Target, a Streptomyces acyl carrier protein: MTASDLDHGNPAPRTAGSSPDEVRAWLIDCVAEHVRLPAEEIAPETPLAAYGLDSITAVSISIRIEDHFAITLDANAMWDHPTVAALAEMLSGRLLSAA

Starting design, an 89-residue minibinder: SSEVYAELELERDGLTVTARFYKDSRTLTVQLNDEKEVEFRDVYKIEEIQKRLKEKVEELIEENGEKDFERIIAEILLDLTRFLRKINQ

The two are predicted to dock like this:
């Protein structure tokens, strides 16, 4: 794993504002890419640790989330919200509160 | 191209951090415990990076009674990534 996985260069920040279902779908695809599974194998209620997520992968996903939704995450977000469903709910709440 | 210009090694309460700066490629590599090595390119301000990294390690080790090193390592890497993005702007 290289630093380029943690620093994705210069992707343009994407505006937030997807529906809760779109946030969940995006997260499923993001997680699937990082753990190298088909998206249909990512169950929203399964703890992410069950897919073999390590510290480096968690950081990579966190950075991808920050860049995509233009937000700043707590370093513990992936541990405090350890499923796609929980993470999507937290992100959807953050996006509704953002002005 | 593989000459190490500077190195920082820290060990604190079971956390081992090795940071190496390579002169010819302007590359920083960081390894925390037995995790895979992480590489950052186009790195400058080596002394500030060493200081930031040492301060963050010491802060997190002091704050955590029972050490959850997975979380500590993630927080260090996220902080470093954000710091490097800031100083490159």
């Amino acid at each position: 794993m290289t630093a380029s996985d943690l620093d994705h260069g210069n992707p343009a920040p994407r505006t937030a504002g997807s529906s809760p279902d779109e946030v969940r779908a995006w997260l499923i695809d993001c997680v699937a890419e990082h753990v190298r599974l088909p998206a249909e194998e990512i169950a929203p209620e399964t703890p992410l640790a069950a897919y073999g997520l390590d510290s480096i992968t968690a950081v990579s996903i966190s950075i991808r989330i920050e860049d995509h939704f233009a937000i700043t995450l707590d370093a513990n977000a992936m541990w405090d919200h350890p499923t796609v469903a929980a993470l999507a709910e937290m992100l959807s709440g953050r996006l509704l509160s953002a002005a | 191209s593989s000459e190490v210009y500077a190195e920082l090694e820290l060990e604190r309460d079971g956390l081992t951090v090795t940071a190496r700066f390579y002169k010819d490629s302007r590359t920083l590599t960081v390894q925390l415990n037995d995790e895979k090595e992480v590489e950052f390119r186009d790195v400058y301000k080596i002394e500030e990076i060493q200081k930031r990294l040492k301060e963050k390690v010491e802060e997190l080790i002091e704050e955590n009674g029972e050490k959850d090193f997975e979380r500590i390592i993630a927080e260090i890497l996220l902080d470093l990534t954000r710091f490097l993005r800031k100083i490159n702007q």

The site was a largely helical surface where target Ile56, Val59, Ile63, Ala75 and Trp79 formed a hydrophobic patch, bordered by Ser55 and the acidic Asp54, Glu66, Asp67 and Asp80. The binder engaged it mainly through its second helix. All structures and outcomes were computed rather than measured. Residues below belong to the binder unless assigned to the target.

## Variant 1

E37L and R71V were made in the starting design, the first lead. Glu37 had no stable contact, while Arg71 lay against target Trp79 and paired with target Asp80. With both substitutions present, predicted binding appeared greatly diminished. No reliable pose emerged, possibly because valine lacks arginine's reach and charge.

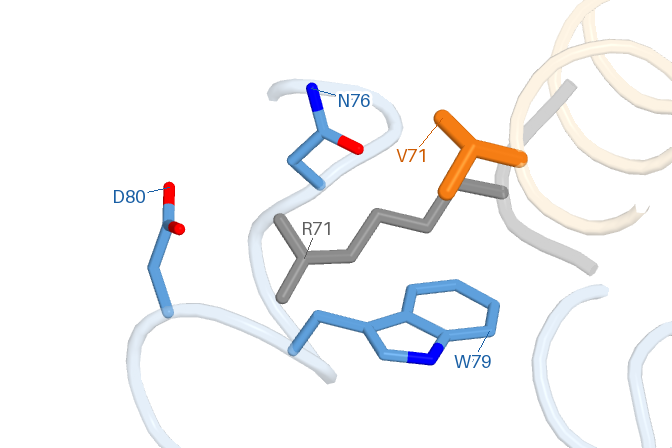
R71V overlaid on the earlier pose, with the old side chain gray, the new one orange, and target Asn76, Trp79 and Asp80 blue. Each close-up shows one of several predicted models, with close polar atoms joined by dashes; the discussion ignores those that don't recur across predictions.

## Variant 2

E70L and R71H replaced Glu70, which made a backbone hydrogen bond with target Ser55, and again Arg71. The variant showed a predicted affinity loss. It could not be placed with confidence, leaving the cause unresolved.

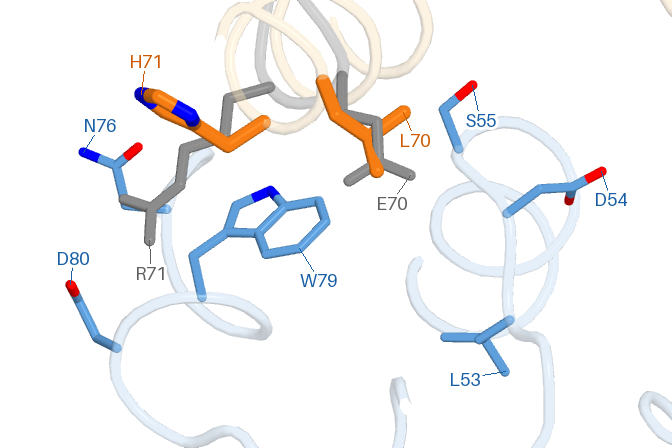
R71H and E70L near target Asp54, Ser55, Trp79 and Asp80.

## Variant 3

L78A and T81V altered Leu78, which contacted target Val59, Ile63 and Ala75, and Thr81, which contacted target Ile63. Per the model, the pair probably impaired recognition severely. The pose was uncertain, but alanine may have left the hydrophobic patch underfilled.

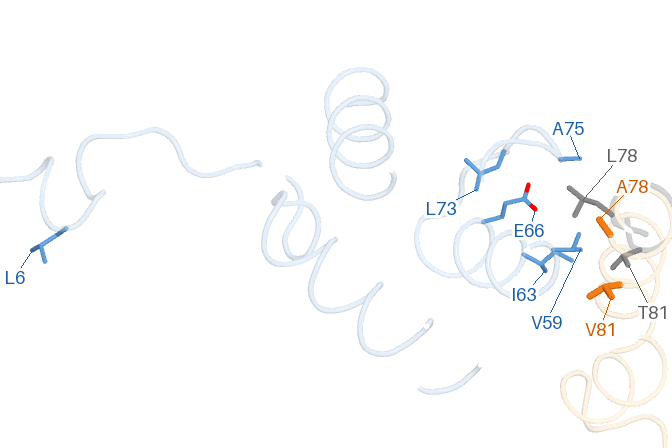
L78A and T81V near target Val59, Ile63 and Ala75.

## Variant 4

S2N changed a loop residue without stable contacts, and E75V replaced a glutamate resting against target Ala75. Predicted binding went up sharply, and this variant became the current lead.

Val75 kept that contact, but the pose shifted. Lys54 gained a salt bridge to target Asp54 and packing against target Ile56, and Glu70 settled against target Asp54 with rearranged hydrogen bonding to target Ser55. Val38 left target Ile56, and Leu78 left target Ala75. Valine plausibly suited a nonpolar spot on an acidic surface better than glutamate, although neither substitution was isolated.

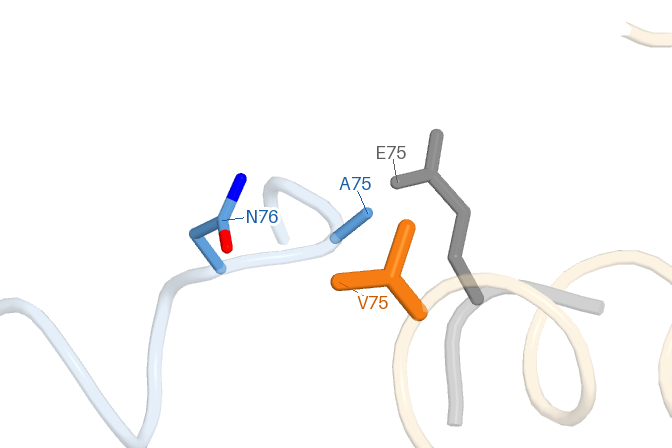
E75V near target Ala75 and Asn76.

## Variant 5

Q50D, K51R, I73Q and L78I were combined. Gln50 grazed target Ile56 and Val59, Lys51 grazed target Ile56, Ile73 met target Ser55, and Leu78 covered target Val59, Ser62 and Ile63. In their presence, modelled binding appeared diminished. Asp50 met target Ile56, Arg51 had no stable contact, and Gln73 stayed on target Ser55. Ile78 exchanged target Ile63 for Ala75, and Lys54 lost both its contacts. Branching near the backbone at position 78 may have disturbed the fit.

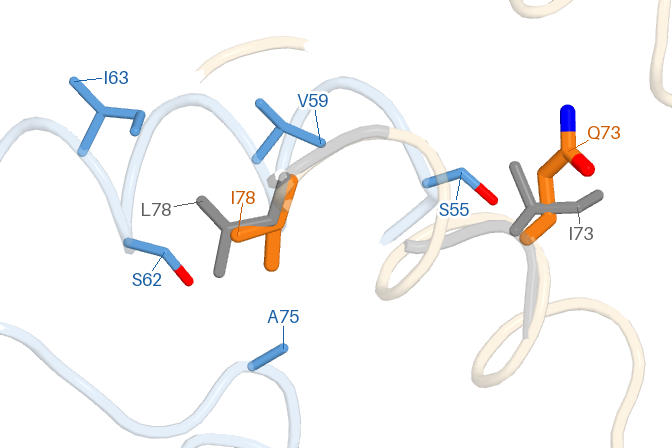
L78I and I73Q near target Ser55, Val59, Ser62, Ile63 and Ala75.

## Variant 6

Q50D was joined by R71T, V75L and R85H. In the current lead, Arg71 engaged target Asn76 and Trp79, Val75 touched target Ala75, and Arg85 lay on target Ile63 while pairing with target Asp67. A large predicted affinity loss followed. No dependable pose was found; shortening both arginines may have removed polar anchors.

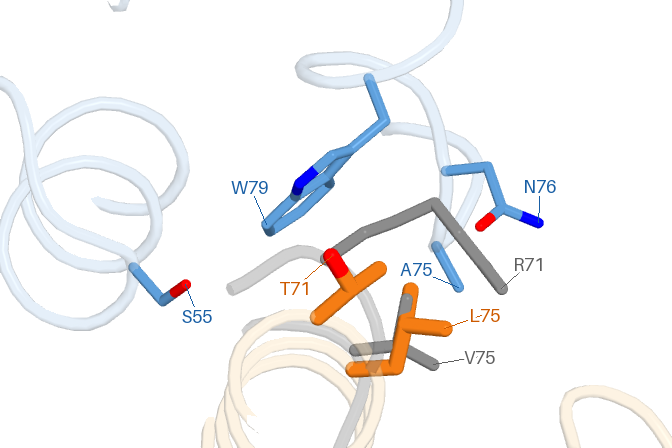
V75L and R71T near target Ser55, Ala75, Asn76 and Trp79.

## Variant 7

K51E reversed a charge beside target Ile56, and E70I replaced a residue that touched target Asp54 and hydrogen-bonded to target Ser55. According to the model, recognition was probably much impaired. Glu51 packed against target Ile56 and Ile70 against target Asp54 and Ser55, but the Lys54 salt bridge and some packing by Thr81 and Arg85 disappeared. Added negative charge at position 51 may have been unfavorable near this acidic target.

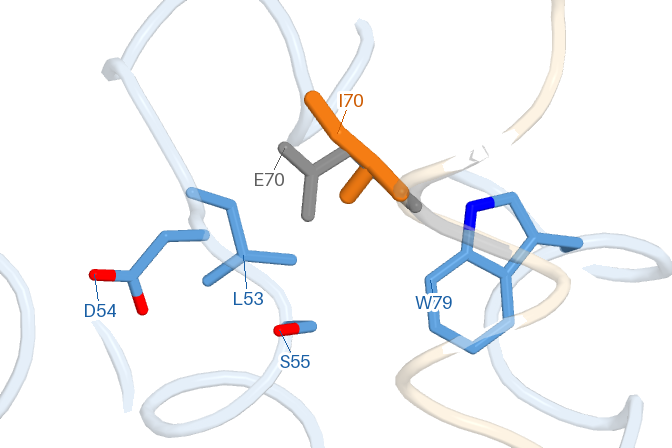
E70I near target Leu53, Asp54, Ser55 and Trp79.

## Variant 8

L10F enlarged a strand residue without stable target contacts, and I73T replaced the isoleucine against target Ser55. Computed binding went down steeply. Thr73 and Glu35 hydrogen-bonded to target Ser55 and Arg71 paired with target Asp80, whereas Lys54 lost its contacts and Glu70 lost a hydrogen bond. These mixed changes did not clearly explain the result.

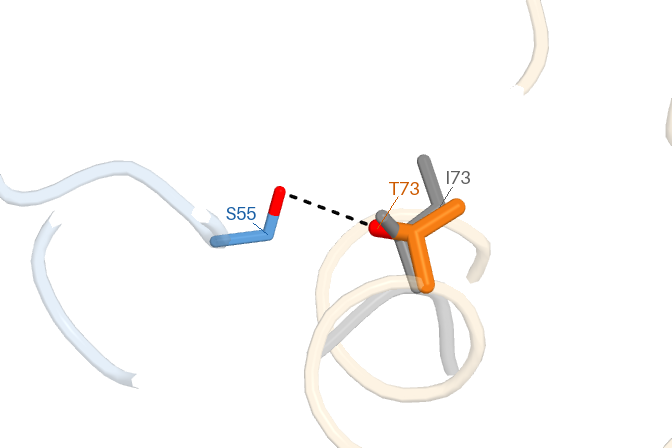
I73T beside target Ser55.

## Variant 9

Q50L and K51E changed two first-helix residues that only brushed the target around its Ile56. With this pair, predicted binding appeared markedly diminished. Leu50 remained marginal, Glu51 packed against target Ile56, and Glu70 lost a hydrogen bond to target Ser55. Such small contact changes suggested that the charge reversal could again be involved.

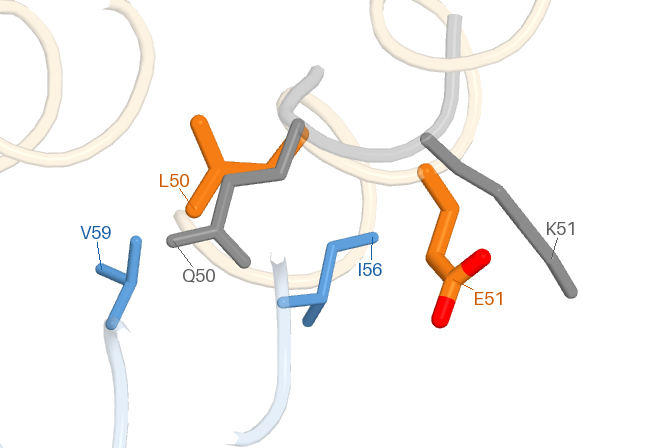
Q50L and K51E near target Ile56 and Val59.

## Variant 10

Q50I, E70H, L77F and R82I were made together. Gln50 and Leu77 skimmed target Ile56 and Val59, and Glu70 bonded to target Ser55. Arg82 paired with target Glu66 and hydrogen-bonded to the backbone of target Leu73. The outcome was a large predicted affinity loss. The pose was unresolved, but isoleucine could supply neither polar interaction of Arg82, a likely contributor.

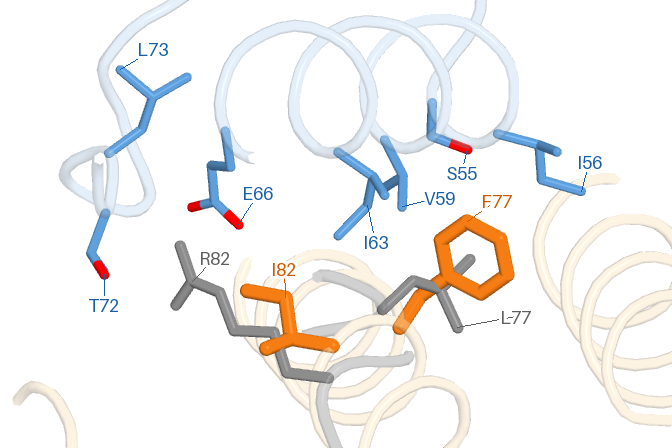
R82I and L77F overlaid on the earlier pose, near target Ile56, Val59, Glu66 and Leu73.

## Variant 11

E70D, L78M, R82Y and R85E altered second-helix contacts with target Ser55, Val59, Glu66 and Asp67, respectively. Per the model, the set probably weakened recognition greatly. No trustworthy pose resulted. Both arginine salt bridges were presumably lost, and Glu85 may have repelled target Asp67.

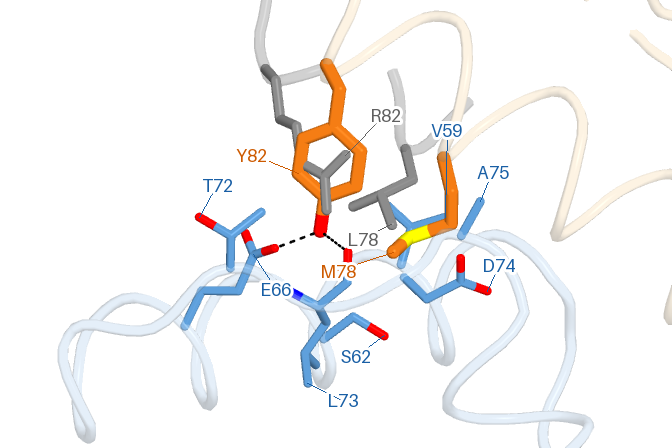
L78M and R82Y near target Val59, Ser62, Glu66 and Leu73.

## Variant 12

K51E, at the fringe of target Ile56, was paired with V57A, at a position without stable contacts. Predicted binding fell substantially. The pose shifted, leaving Glu51 without a steady partner and Ala57 grazing target Ile56. Ile61 and Leu77 gained packing, but Lys54 and Glu70 lost their contacts with target Asp54. Electrostatic repulsion again offered a possible explanation.

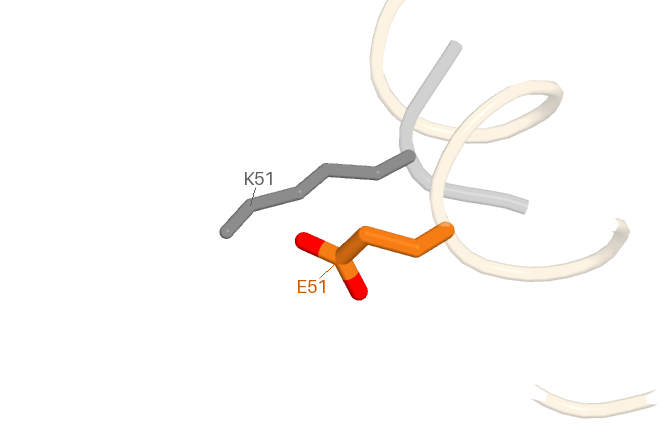
K51E, with the old binder overlaid on the new pose and no target residue close enough to draw.

## Variant 13

E70R, R71V, I73M and R82N replaced the residues meeting target Ser55 (Glu70 and Ile73) and the arginines reaching target Trp79 and Glu66. In their presence, modelled binding appeared far weaker. No pose was reliable; the shorter Val71 and Asn82 probably could not span the same distances.

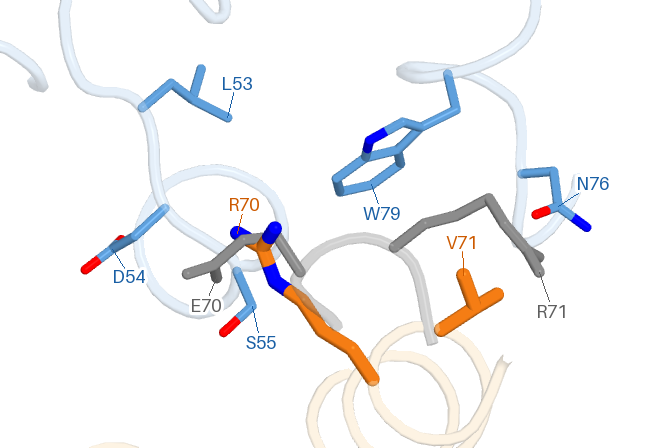
E70R and R71V overlaid on the earlier pose, near target Asp54, Ser55, Asn76 and Trp79.

## Variant 14

K51F, L78S, R82E and R85A changed the lysine near target Ile56, the leucine on the hydrophobic patch, and the arginines paired with target Glu66 and Asp67. The variant gave a large predicted affinity loss. Its placement was uncertain, consistent with losing central packing and both salt bridges at once.

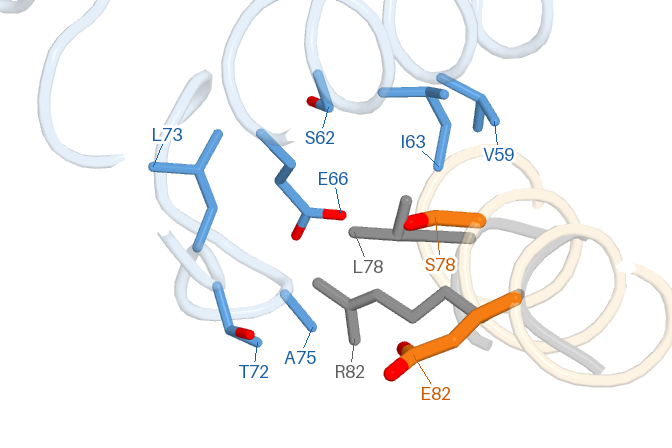
L78S and R82E overlaid on the earlier pose, near target Val59, Ile63, Glu66 and Leu73.

## Variant 15

V38L and Y44T, at positions without stable contacts, accompanied E70I and I73T. Glu70 had engaged target Asp54 and Ser55, and Ile73 had touched target Ser55. Predicted binding went up, and this variant became the current lead.

Ile70 rested against target Asp54 and Thr73 against target Ser55, while Leu38 and Thr44 made no steady contact. The Lys54 salt bridge was lost, so it seemed dispensable. Removing a carboxylate beside target Asp54 may have relieved repulsion. However, E70I and I73T had each appeared in a much poorer variant, so the accompanying substitutions apparently mattered, and none could be credited alone.

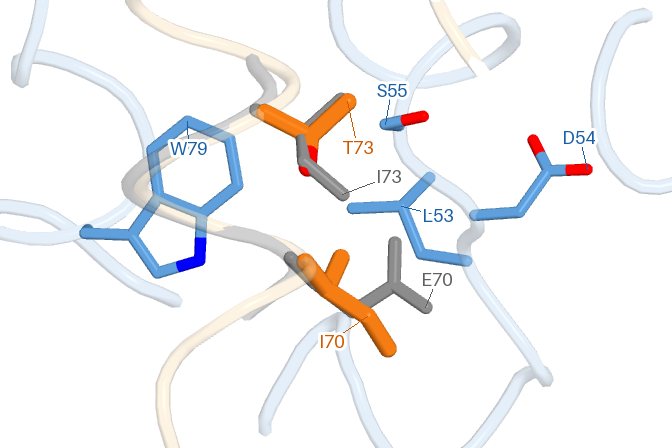
E70I and I73T near target Leu53, Asp54, Ser55 and Trp79.

## Variant 16

K51I replaced the lysine grazing target Ile56, and A74D replaced an alanine tucked against target Ser55 and Trp79. The model indicated that recognition was probably severely impaired. Ile51 packed against target Ile56 and Asp74 hydrogen-bonded to both of the alanine's partners, but Ile70 left target Asp54 and Thr73 left target Ser55. Burying a charge may have cost more than the new bonds returned.

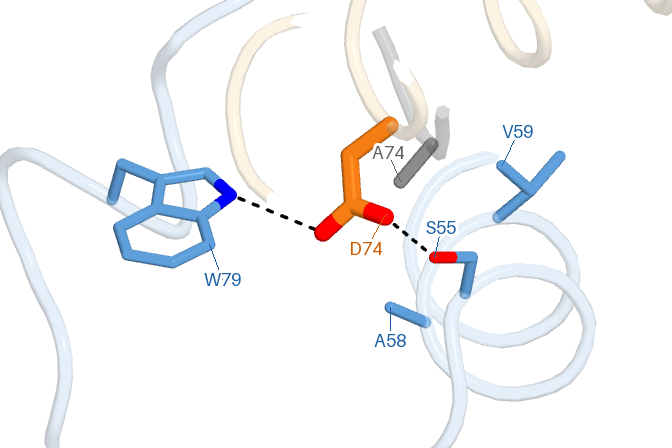
A74D near target Ser55, Ala58, Val59 and Trp79.

## Variant 17

R12S removed an arginine that brushed target Ala75, and R71Y removed one that hydrogen-bonded to target Asn76 and lay on target Trp79. With both present, predicted binding appeared greatly diminished. Ser12 had no stable contact, and Tyr71 touched target Asn76 and Trp79 without the hydrogen bond. Losing that bond and two positive charges may have outweighed the aromatic packing.

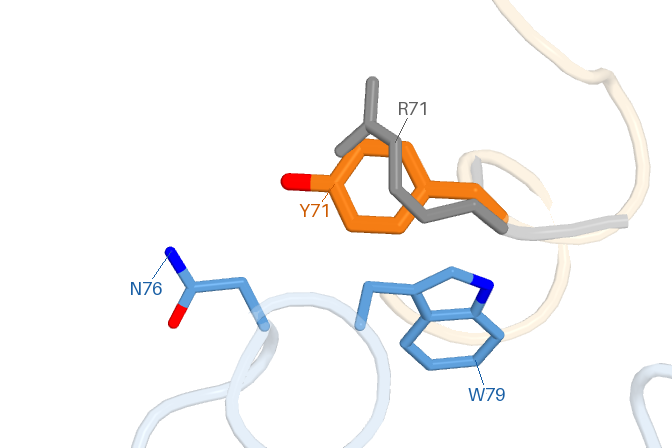
R71Y near target Asn76 and Trp79.

## Final design

Variant 15 was the best overall, with a confidently modelled interface and far better predicted binding than the start. It carried S2N, V38L, Y44T, E70I, I73T and E75V.

Final sequence: SNEVYAELELERDGLTVTARFYKDSRTLTVQLNDEKELEFRDVTKIEEIQKRLKEKVEELIEENGEKDFIRITAVILLDLTRFLRKINQ

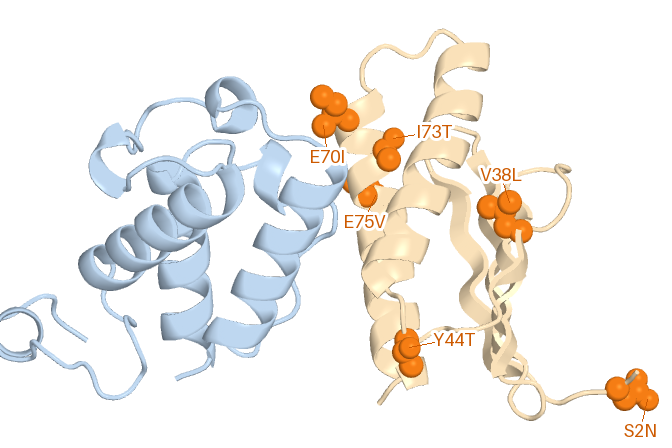
The final complex, with the target pale blue, the binder pale orange, and side chains that differ from the start as orange spheres.

Because substitutions were always combined, preferences at single positions remained inferences. The predictions favored a helix with an uncharged center: Leu78 and Thr81 over target Val59 and Ile63, a small Ala74 against target Ser55 and Trp79, and a nonpolar Val75 on target Ala75. Long, positive side chains flanked it, with Arg71 at target Asn76 and Trp79, Arg82 at target Glu66 and the target Leu73 backbone, and Arg85 at target Asp67. At the edge, Lys54 covered target Ile56, while neutral Ile70 and Thr73 suited target Asp54 and Ser55 in the final combination.

The predictions disfavored variants that replaced those arginines, Leu78 or Lys51, or introduced acidic side chains at positions 50, 51, 74, 82 or 85. Extra hydrogen bonds alone did not ensure better predicted binding.